A protein helix that exposes methionine and phenylalanine among glutamines and charged residues poses a mixed chemical problem. A binder has to cover the greasy side chains without leaving their polar neighbours buried and unpartnered. The target here, an ArnR1-like winged helix-turn-helix domain-containing protein, offered such a surface near the end of its chain, and the binder was a nanobody. All complexes were predicted, and every effect on binding was inferred from those models rather than measured.

Target sequence: MKRKRSRTDIIHDMLRCILEKNNRIKPTHLMYKSNLSHSQMNLYLEELLKMGLIGKIAEKGKTLIMTTTKGTDFYRQYSQMREFEKTFGLE

Starting nanobody: QVQLQESGGGLVQAGGSLRLSCVASGRISSNSIMVWFRQAPGKERKFVAAILNGIIKYAESVKGRFTISRDNAKNTVHLQMNSLKPEDTAVYYCHSINFALKEEYWGKGTQVTVSS

In silico complex, binder last:
Amino acid sequence: MKRKRSRTDIIHDMLRCILEKNNRIKPTHLMYKSNLSHSQMNLYLEELLKMGLIGKIAEKGKTLIMTTTKGTDFYRQYSQMREFEKTFGLE
Amino acid sequence: QVQLQESGGGLVQAGGSLRLSCVASGRISSNSIMVWFRQAPGKERKFVAAILNGIIKYAESVKGRFTISRDNAKNTVHLQMNSLKPEDTAVYYCHSINFALKEEYWGKGTQVTVSS
Repeated sequence: MKRKRSRTDIIHDMLRCILEKNNRIKPTHLMYKSNLSHSQMNLYLEELLKMGLIGKIAEKGKTLIMTTTKGTDFYRQYSQMREFEKTFGLE
Repeated sequence: QVQLQESGGGLVQAGGSLRLSCVASGRISSNSIMVWFRQAPGKERKFVAAILNGIIKYAESVKGRFTISRDNAKNTVHLQMNSLKPEDTAVYYCHSINFALKEEYWGKGTQVTVSS
């Protein structure tokens, strides 16, 4: 049985999805890839913007989501800590 | 070749406090995880705390009593230990690990003894 994602796990998943889409992803695609409801997407997107982990890009009348340098660094650091937890059985 | 040196151990009465320090002799990536482990006599080495920038984890047995911190400019990590108990008696080891760089270092340990 799969455990419910923590707040930080969701943030990490969102950052991963953005980076996997060449650091440019539509908001609706991010919601789908991150397995979020519309209400969750609105809340987490706003939080990530406030934390400075993501930014918005205007392209041809469309809004795309990207990570900032801070967001990319957070993703890499969290990935390291998760690997540590798995290696030492701390999950 | 990086060497880790712990200091700040010693004998303290239960309820007391100690501050451990760990200084690295060479370059350690800011993306390396700095960790404290401890080993009581006859027991396996156990996780105490880990830090990677703003990401901090504690063993349940030390939450609220111990605080890990890191000063990248001084190449140092600390463990502030408050409300010490006899069961905290152990050799405390500083550890550095980076999975991306495949780097791992251990200190020699510092003894902490908590008397009742």

Numbering is sequential along each chain, not by an antibody scheme. Every replacement was in the binder, and each round was compared with the baseline, the best design up to then.

In the starting model, the target's Phe84 was surrounded by the binder's Ile33, Val35, Phe37, Phe47, Ala50, Ile97 and Phe99. The second of the binder's complementarity-determining regions, CDR2, lay along target Gln77, Tyr78, Met81 and Glu85, while CDR1 and CDR3 both hydrogen-bonded to target Gln80.

## Round 1: positions 50 and 99

With Ala50→Met/Phe99→Thr, computed binding went down. Ala50 in CDR2 had sat against target Met81 and Phe84, and the Phe99 ring in CDR3 had spanned target Gln80, Glu83, Phe84 and Thr87. The variant could not be placed reliably, so crowding by methionine and loss of the ring were both only possible causes.

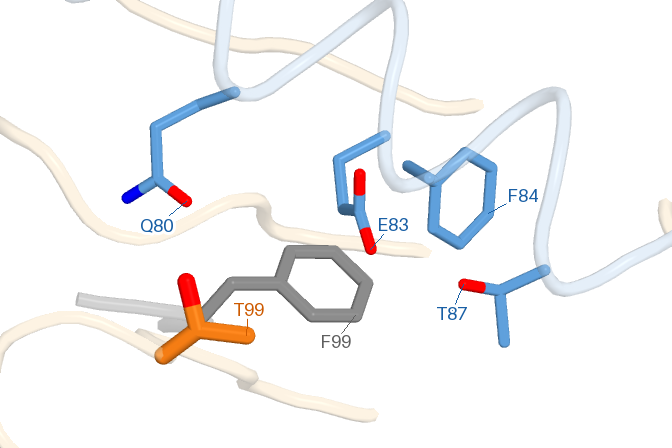
Phe99→Thr, laid onto the earlier pose near target Gln80, Glu83, Phe84 and Thr87, with the old side chain gray, the new one orange and the target blue. The close-ups each come from a single predicted structure, whose polar contacts are dashed; the text follows the consensus of the predictions, so the two can differ.

## Round 2: positions 33 and 99

Ile33→Val/Phe99→Lys sent computed binding sharply down. Ile33 in CDR1 had touched target Gln80, Met81 and Phe84. Valine trims away one carbon, whereas lysine swaps a flat aromatic surface for a flexible, charged chain. With no trustworthy model, the two effects could not be separated.

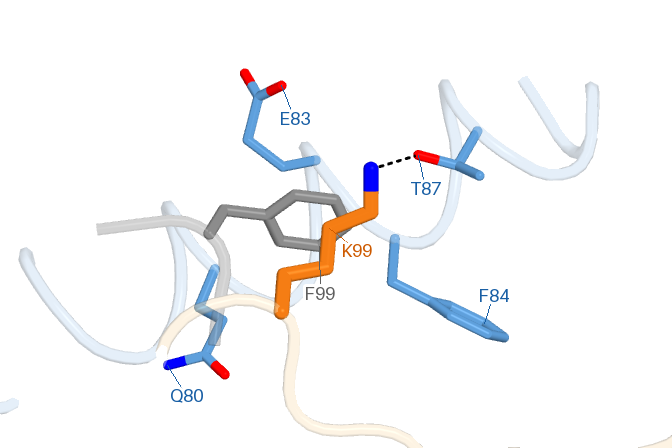
Phe99→Lys with target Gln80, Glu83, Phe84 and Thr87.

## Round 3: positions 50 and 98

Computed binding fell with Ala50→Ile/Asn98→Trp. Both replacements added bulk, one beside target Met81 and Phe84, the other at a CDR3 position that had only grazed target Gln80. Lack of room was a plausible cause, though the binding geometry was uncertain.

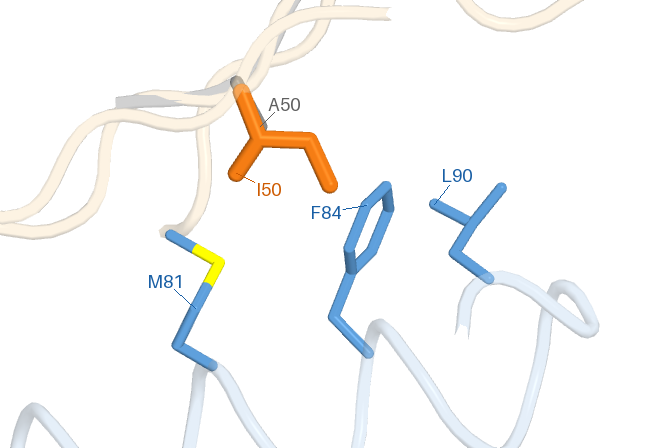
Ala50→Ile, laid onto the earlier pose near target Met81, Phe84 and Leu90.

## Round 4: positions 55 and 57

Ile55→Ala/Lys57→Ile lowered computed binding. In CDR2, Ile55 had covered target Gln77, Tyr78 and Met81, and Lys57 had formed a salt bridge with target Glu85. Alanine offers little surface and isoleucine no charge, so either may have mattered, but no dependable pose emerged to show which.

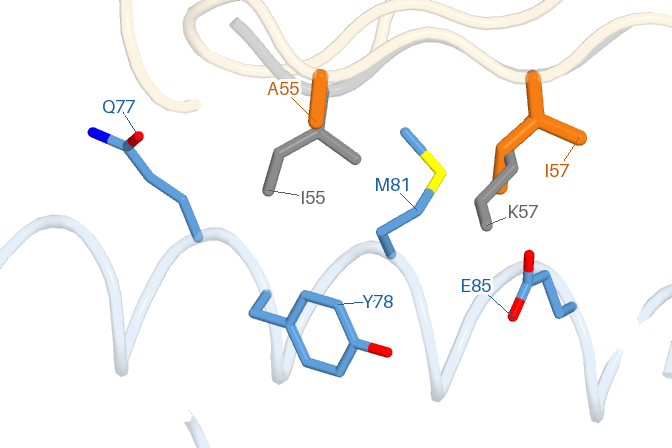
Ile55→Ala/Lys57→Ile, laid onto the earlier pose near target Gln77, Tyr78, Met81 and Glu85.

## Round 5: positions 31 and 53

With Asn31→Asp/Asn53→Gly, computed binding went up, and this pair entered the baseline. Asn31 in CDR1 had made a backbone hydrogen bond to target Gln80; the negatively charged aspartate instead formed a salt bridge with target Arg76. Gly53 in CDR2 gave up the asparagine's hydrogen bond and packing with target Gln77. The charge pair may have outweighed that loss, or glycine may have eased the loop, but neither was tested alone.

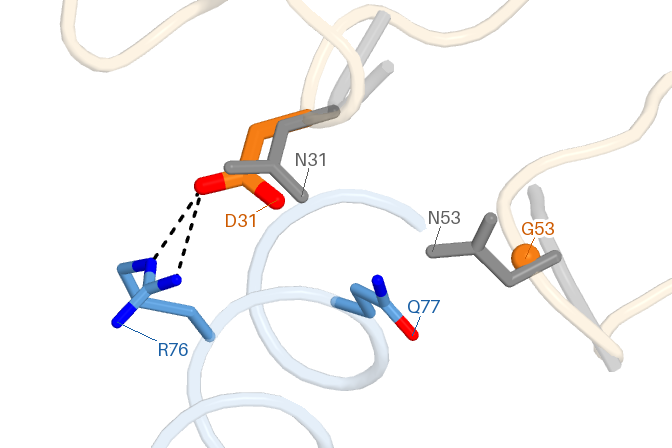
Asn31→Asp/Asn53→Gly with target Arg76 and Gln77.

## Round 6: positions 50 and 100

Computed binding dropped after Ala50→Arg/Ala100→Gly. Alanine at 50 had by now touched only target Met81, while arginine also reached target Phe84 and paired with Glu85. However, the binder's Lys57 lost its own bridge to Glu85, so one charge pair apparently just displaced another. Position 100 in CDR3 skimmed target Gln80 both before and after.

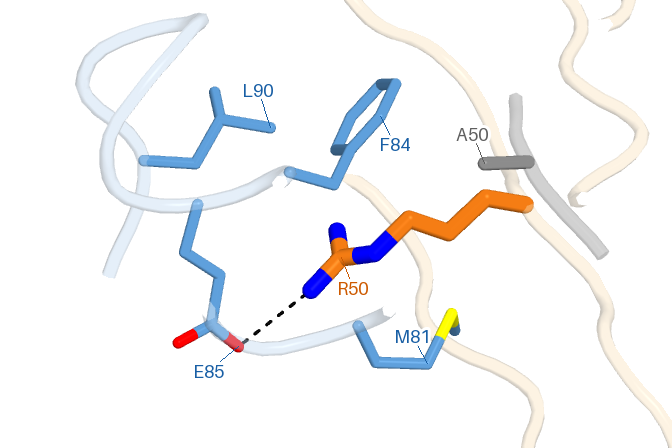
Ala50→Arg with target Met81, Phe84, Glu85 and Leu90.

## Round 7: positions 52 and 55

Leu52→His/Ile55→Met brought computed binding down steeply. In CDR2, His52 kept leucine's contacts with target Gln77 and Gln80 and added a hydrogen bond to the Gln77 backbone, while Met55 extended to target Phe74. Elsewhere, binder Lys57 gained target Leu90, but it and Ile33 lost Met81, and Phe99 stopped packing against Gln80. The local gains seemed to come at the expense of the central fit.

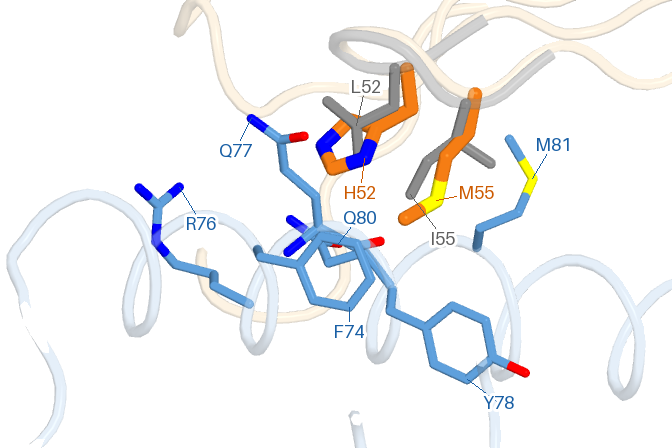
Leu52→His/Ile55→Met with target Phe74, Gln77, Tyr78, Gln80 and Met81.

## Round 8: positions 53 and 55

A large fall in computed binding followed Gly53→Ser/Ile55→Gly. Serine added a small polar group near target Gln77, and glycine removed the side chain covering target Gln77, Tyr78 and Met81. Stripping that hydrophobic cover could have been costly, although the model was too uncertain to confirm it.

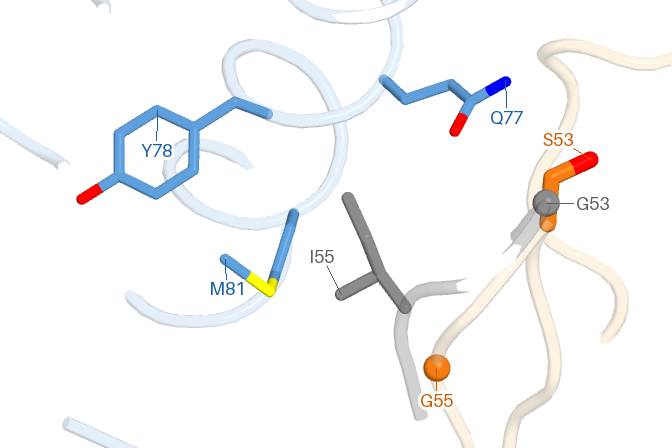
Gly53→Ser/Ile55→Gly with target Gln77, Tyr78 and Met81.

## Round 9: position 30

Ser30→Lys left computed binding essentially level, and the baseline kept serine. This CDR1 residue had made no consistent contact with the target. Lysine put a positive charge near target Arg76, but a flexible side chain at the rim can be screened by water, which may be why the like charges cost little.

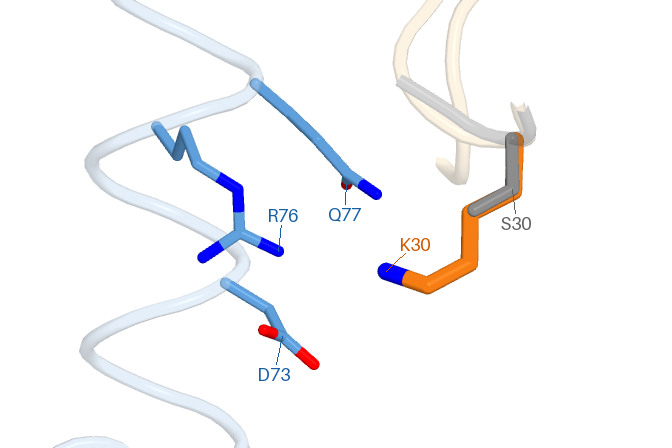
Ser30→Lys with target Asp73, Arg76 and Gln77.

## Round 10: positions 35 and 98

With Val35→Trp/Asn98→Phe, computed binding went far down. Val35 in CDR1 had rested against target Phe84, and Asn98 in this baseline hydrogen-bonded to target Gln80. Tryptophan might have overfilled the space around Phe84, and a phenylalanine side chain cannot make that bond. No convincing complex was predicted, leaving both ideas open.

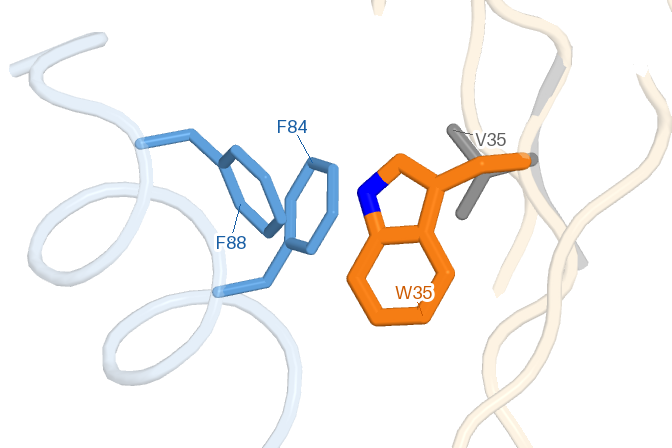
Val35→Trp, laid onto the earlier pose near target Phe84 and Phe88.

## Round 11: position 53

On its own, Gly53→Thr reduced computed binding. Where glycine had hardly met target Gln77, threonine packed against it and formed a hydrogen bond. Binder Asp31 also bonded to Gln77, while Leu52 lost target Gln80. The contacts did not readily explain the decline; perhaps the loop preferred a backbone shape most accessible to glycine.

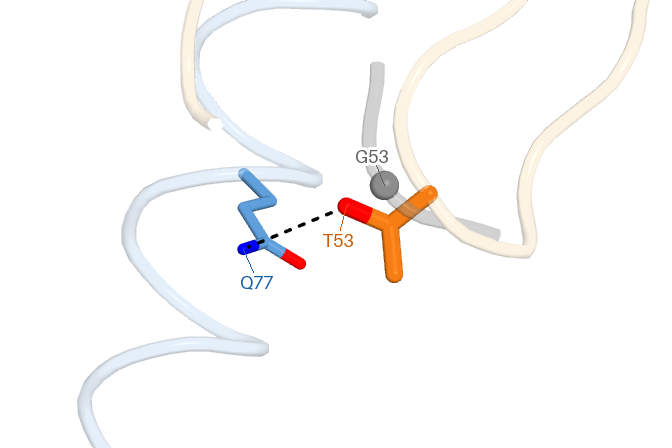
Gly53→Thr with target Gln77.

## Round 12: positions 52 and 53

Computed binding sank a long way with Leu52→Ala/Gly53→Gln. Leucine had packed against target Gln77 and Gln80, but alanine only brushed Gln77 and Met81, and glutamine at 53 added no firm contact. Binder Asp31 also lost its salt bridge to target Arg76, suggesting that this whole edge had loosened.

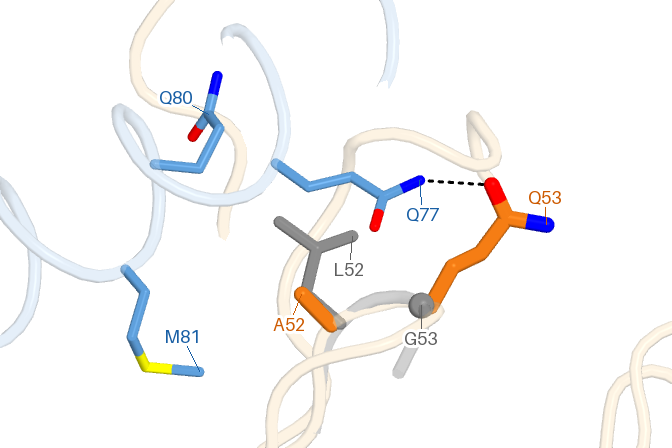
Leu52→Ala/Gly53→Gln with target Gln77, Gln80 and Met81.

## Round 13: position 52

Leu52→Val raised computed binding and was carried into the baseline. Valine kept target Gln77 and exchanged Gln80 for the hydrophobic Met81. Binder Asp31 gained a hydrogen bond to target Gln77, and Lys57 now packed against target Leu90 and bonded to its backbone. The shorter, branched side chain probably let the binder settle better while still filling the space.

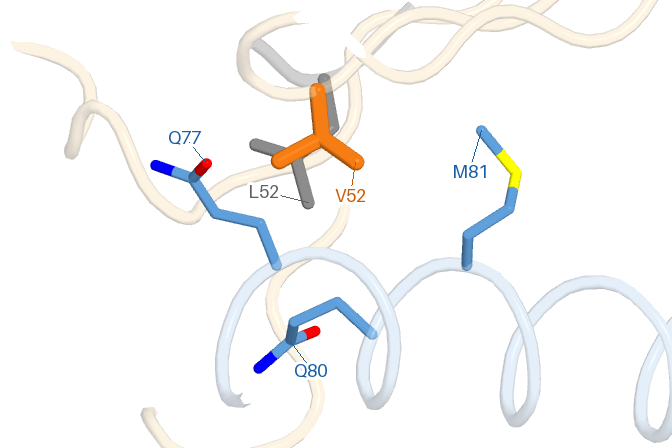
Leu52→Val with target Gln77, Gln80 and Met81.

## Round 14: positions 52 and 100

After Val52→Leu/Ala100→Leu, computed binding went down. Leu100 reached target Arg76 and Gln80, which alanine had scarcely done, and binder Asp31 gained a backbone bond to Gln80. But position 52 lost target Met81, and Lys57 lost its hold on target Leu90. This largely mirrored the previous round, pointing to leucine at 52 as a likely cause.

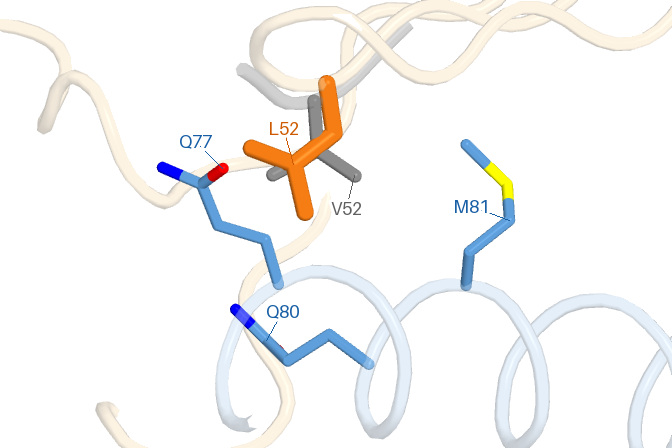
Val52→Leu with target Gln77, Gln80 and Met81.

## Round 15: positions 33 and 55

Ile33→Trp/Ile55→Thr drove computed binding down heavily. Ile33 had fitted against target Gln80, Met81 and Phe84, where tryptophan may have been too large. Threonine put a hydroxyl where Ile55 had lain on target Phe74, Gln77, Tyr78 and Met81, a mostly nonpolar patch. These remained conjectures, since the variant had no credible pose.

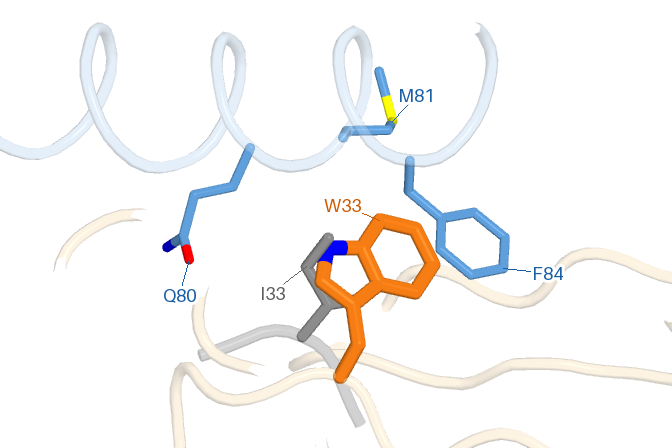
Ile33→Trp with target Gln80, Met81 and Phe84.

## Round 16: positions 55 and 57

Computed binding held about steady with Ile55→Phe/Lys57→Val, and the baseline stood. Phenylalanine covered the same target residues as isoleucine. Valine still touched target Met81 and Glu85 but gave up the salt bridge and the Leu90 contacts. Binder Ala50 regained target Phe84, while Ile33 lost Met81 and Phe99 lost Thr87. A gain from the ring may have offset the loss of lysine, or both may have mattered little.

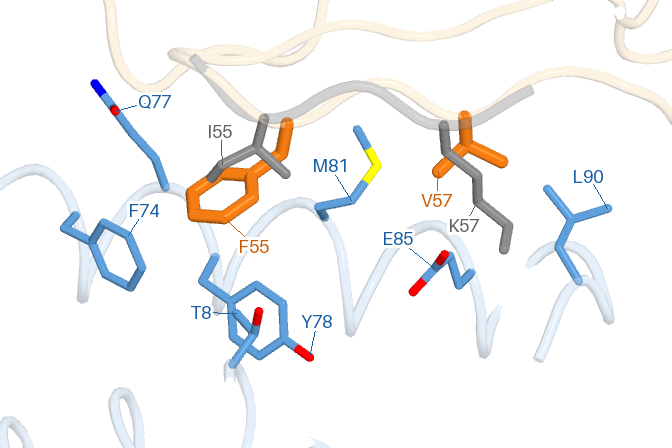
Ile55→Phe/Lys57→Val with target Phe74, Tyr78, Met81, Glu85 and Leu90.

## Round 17: positions 31 and 57

Asp31→Ser/Lys57→Phe cut computed binding severely. The pair removed the charges that had met target Arg76 and Glu85 at opposite ends of the site. Losing both may have left the binder poorly oriented, though the new ring could also have been too bulky, and the prediction did not settle on a reliable arrangement.

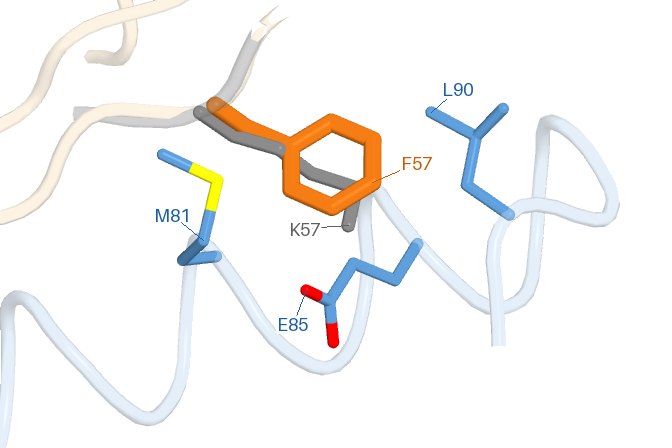
Lys57→Phe with target Met81, Glu85 and Leu90.

## Round 18: positions 30 and 53

With Ser30→Thr/Gly53→His, computed binding fell a great deal. Ser30 had lightly brushed target Gln77, and threonine made no lasting contact. His53 packed against Gln77, while binder Asp31 lost its hydrogen bond to that residue. The contact changes were modest for so large a fall, but it agreed with a preference for glycine at 53.

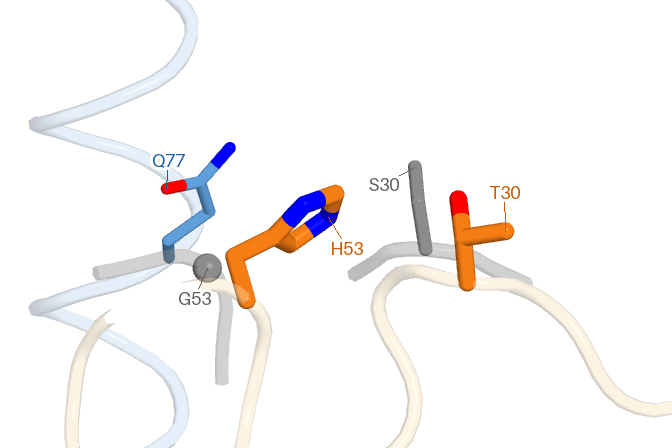
Ser30→Thr/Gly53→His with target Gln77.

## Round 19: positions 33 and 55

Computed binding rose with Ile33→Val/Ile55→Phe, and both joined the baseline. Val33 kept target Gln80 and Phe84 but released Met81, and binder Ala50 regained Phe84. Phe55 lay on target Phe74, Gln77, Tyr78 and Met81, as isoleucine had, and its broader face may have suited those aromatic neighbours. Unlike in round 16, Lys57 was retained. Neither replacement was isolated, but valine at 33 was evidently tolerable, which cast suspicion on Lys99 in round 2.

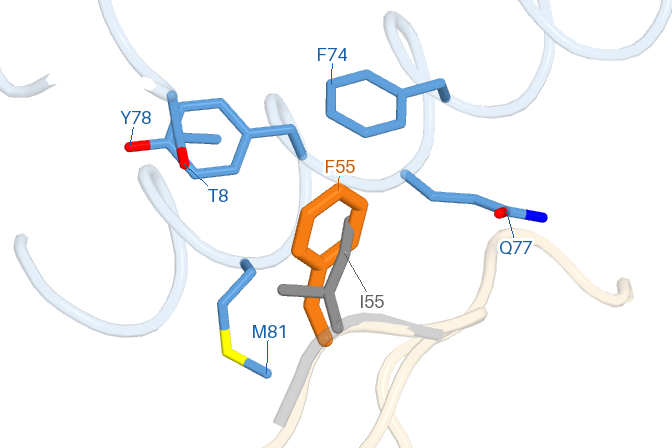
Ile55→Phe with target Thr8, Phe74, Gln77, Tyr78 and Met81.

## The resulting design

The best design overall came from round 19 and carried Asn31→Asp/Ile33→Val/Leu52→Val/Asn53→Gly/Ile55→Phe. Its computed binding was far above that of the start, and its interface was predicted with confidence.

Final nanobody: QVQLQESGGGLVQAGGSLRLSCVASGRISSDSVMVWFRQAPGKERKFVAAIVGGFIKYAESVKGRFTISRDNAKNTVHLQMNSLKPEDTAVYYCHSINFALKEEYWGKGTQVTVSS

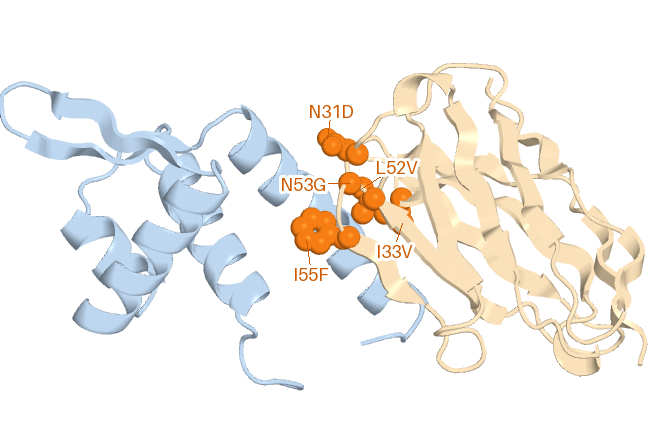
The whole final complex, with the target pale blue, the binder pale orange and the side chains that differ from the start as orange spheres.

## What the target wants

The predictions favored a close hydrophobic fit around target Met81 and Phe84. Small side chains at binder positions 33, 35 and 50 lined this centre, framework Phe37 and Phe47 extended it to target Phe88 and Leu90, and Phe99 covered the stretch from target Gln80 to Thr87. In CDR2, the models preferred valine at 52, glycine at 53 and a sizeable hydrophobe, phenylalanine in the best design, at 55 against target Phe74 and Tyr78.

Around that centre, they favored matched polar partners: binder Asp31 for target Arg76 and Gln77, Asn98 for target Gln80, and Lys57 for target Glu85 and the Leu90 backbone, although one variant did without that lysine at little predicted cost.

The predictions argued against bulk at 33, 35, 50 or 98, a small or polar residue at 55, and loss of the ring at 99, though all that evidence came from paired replacements. They also disfavored replacing Gly53, where even an added hydrogen bond came with weaker computed binding.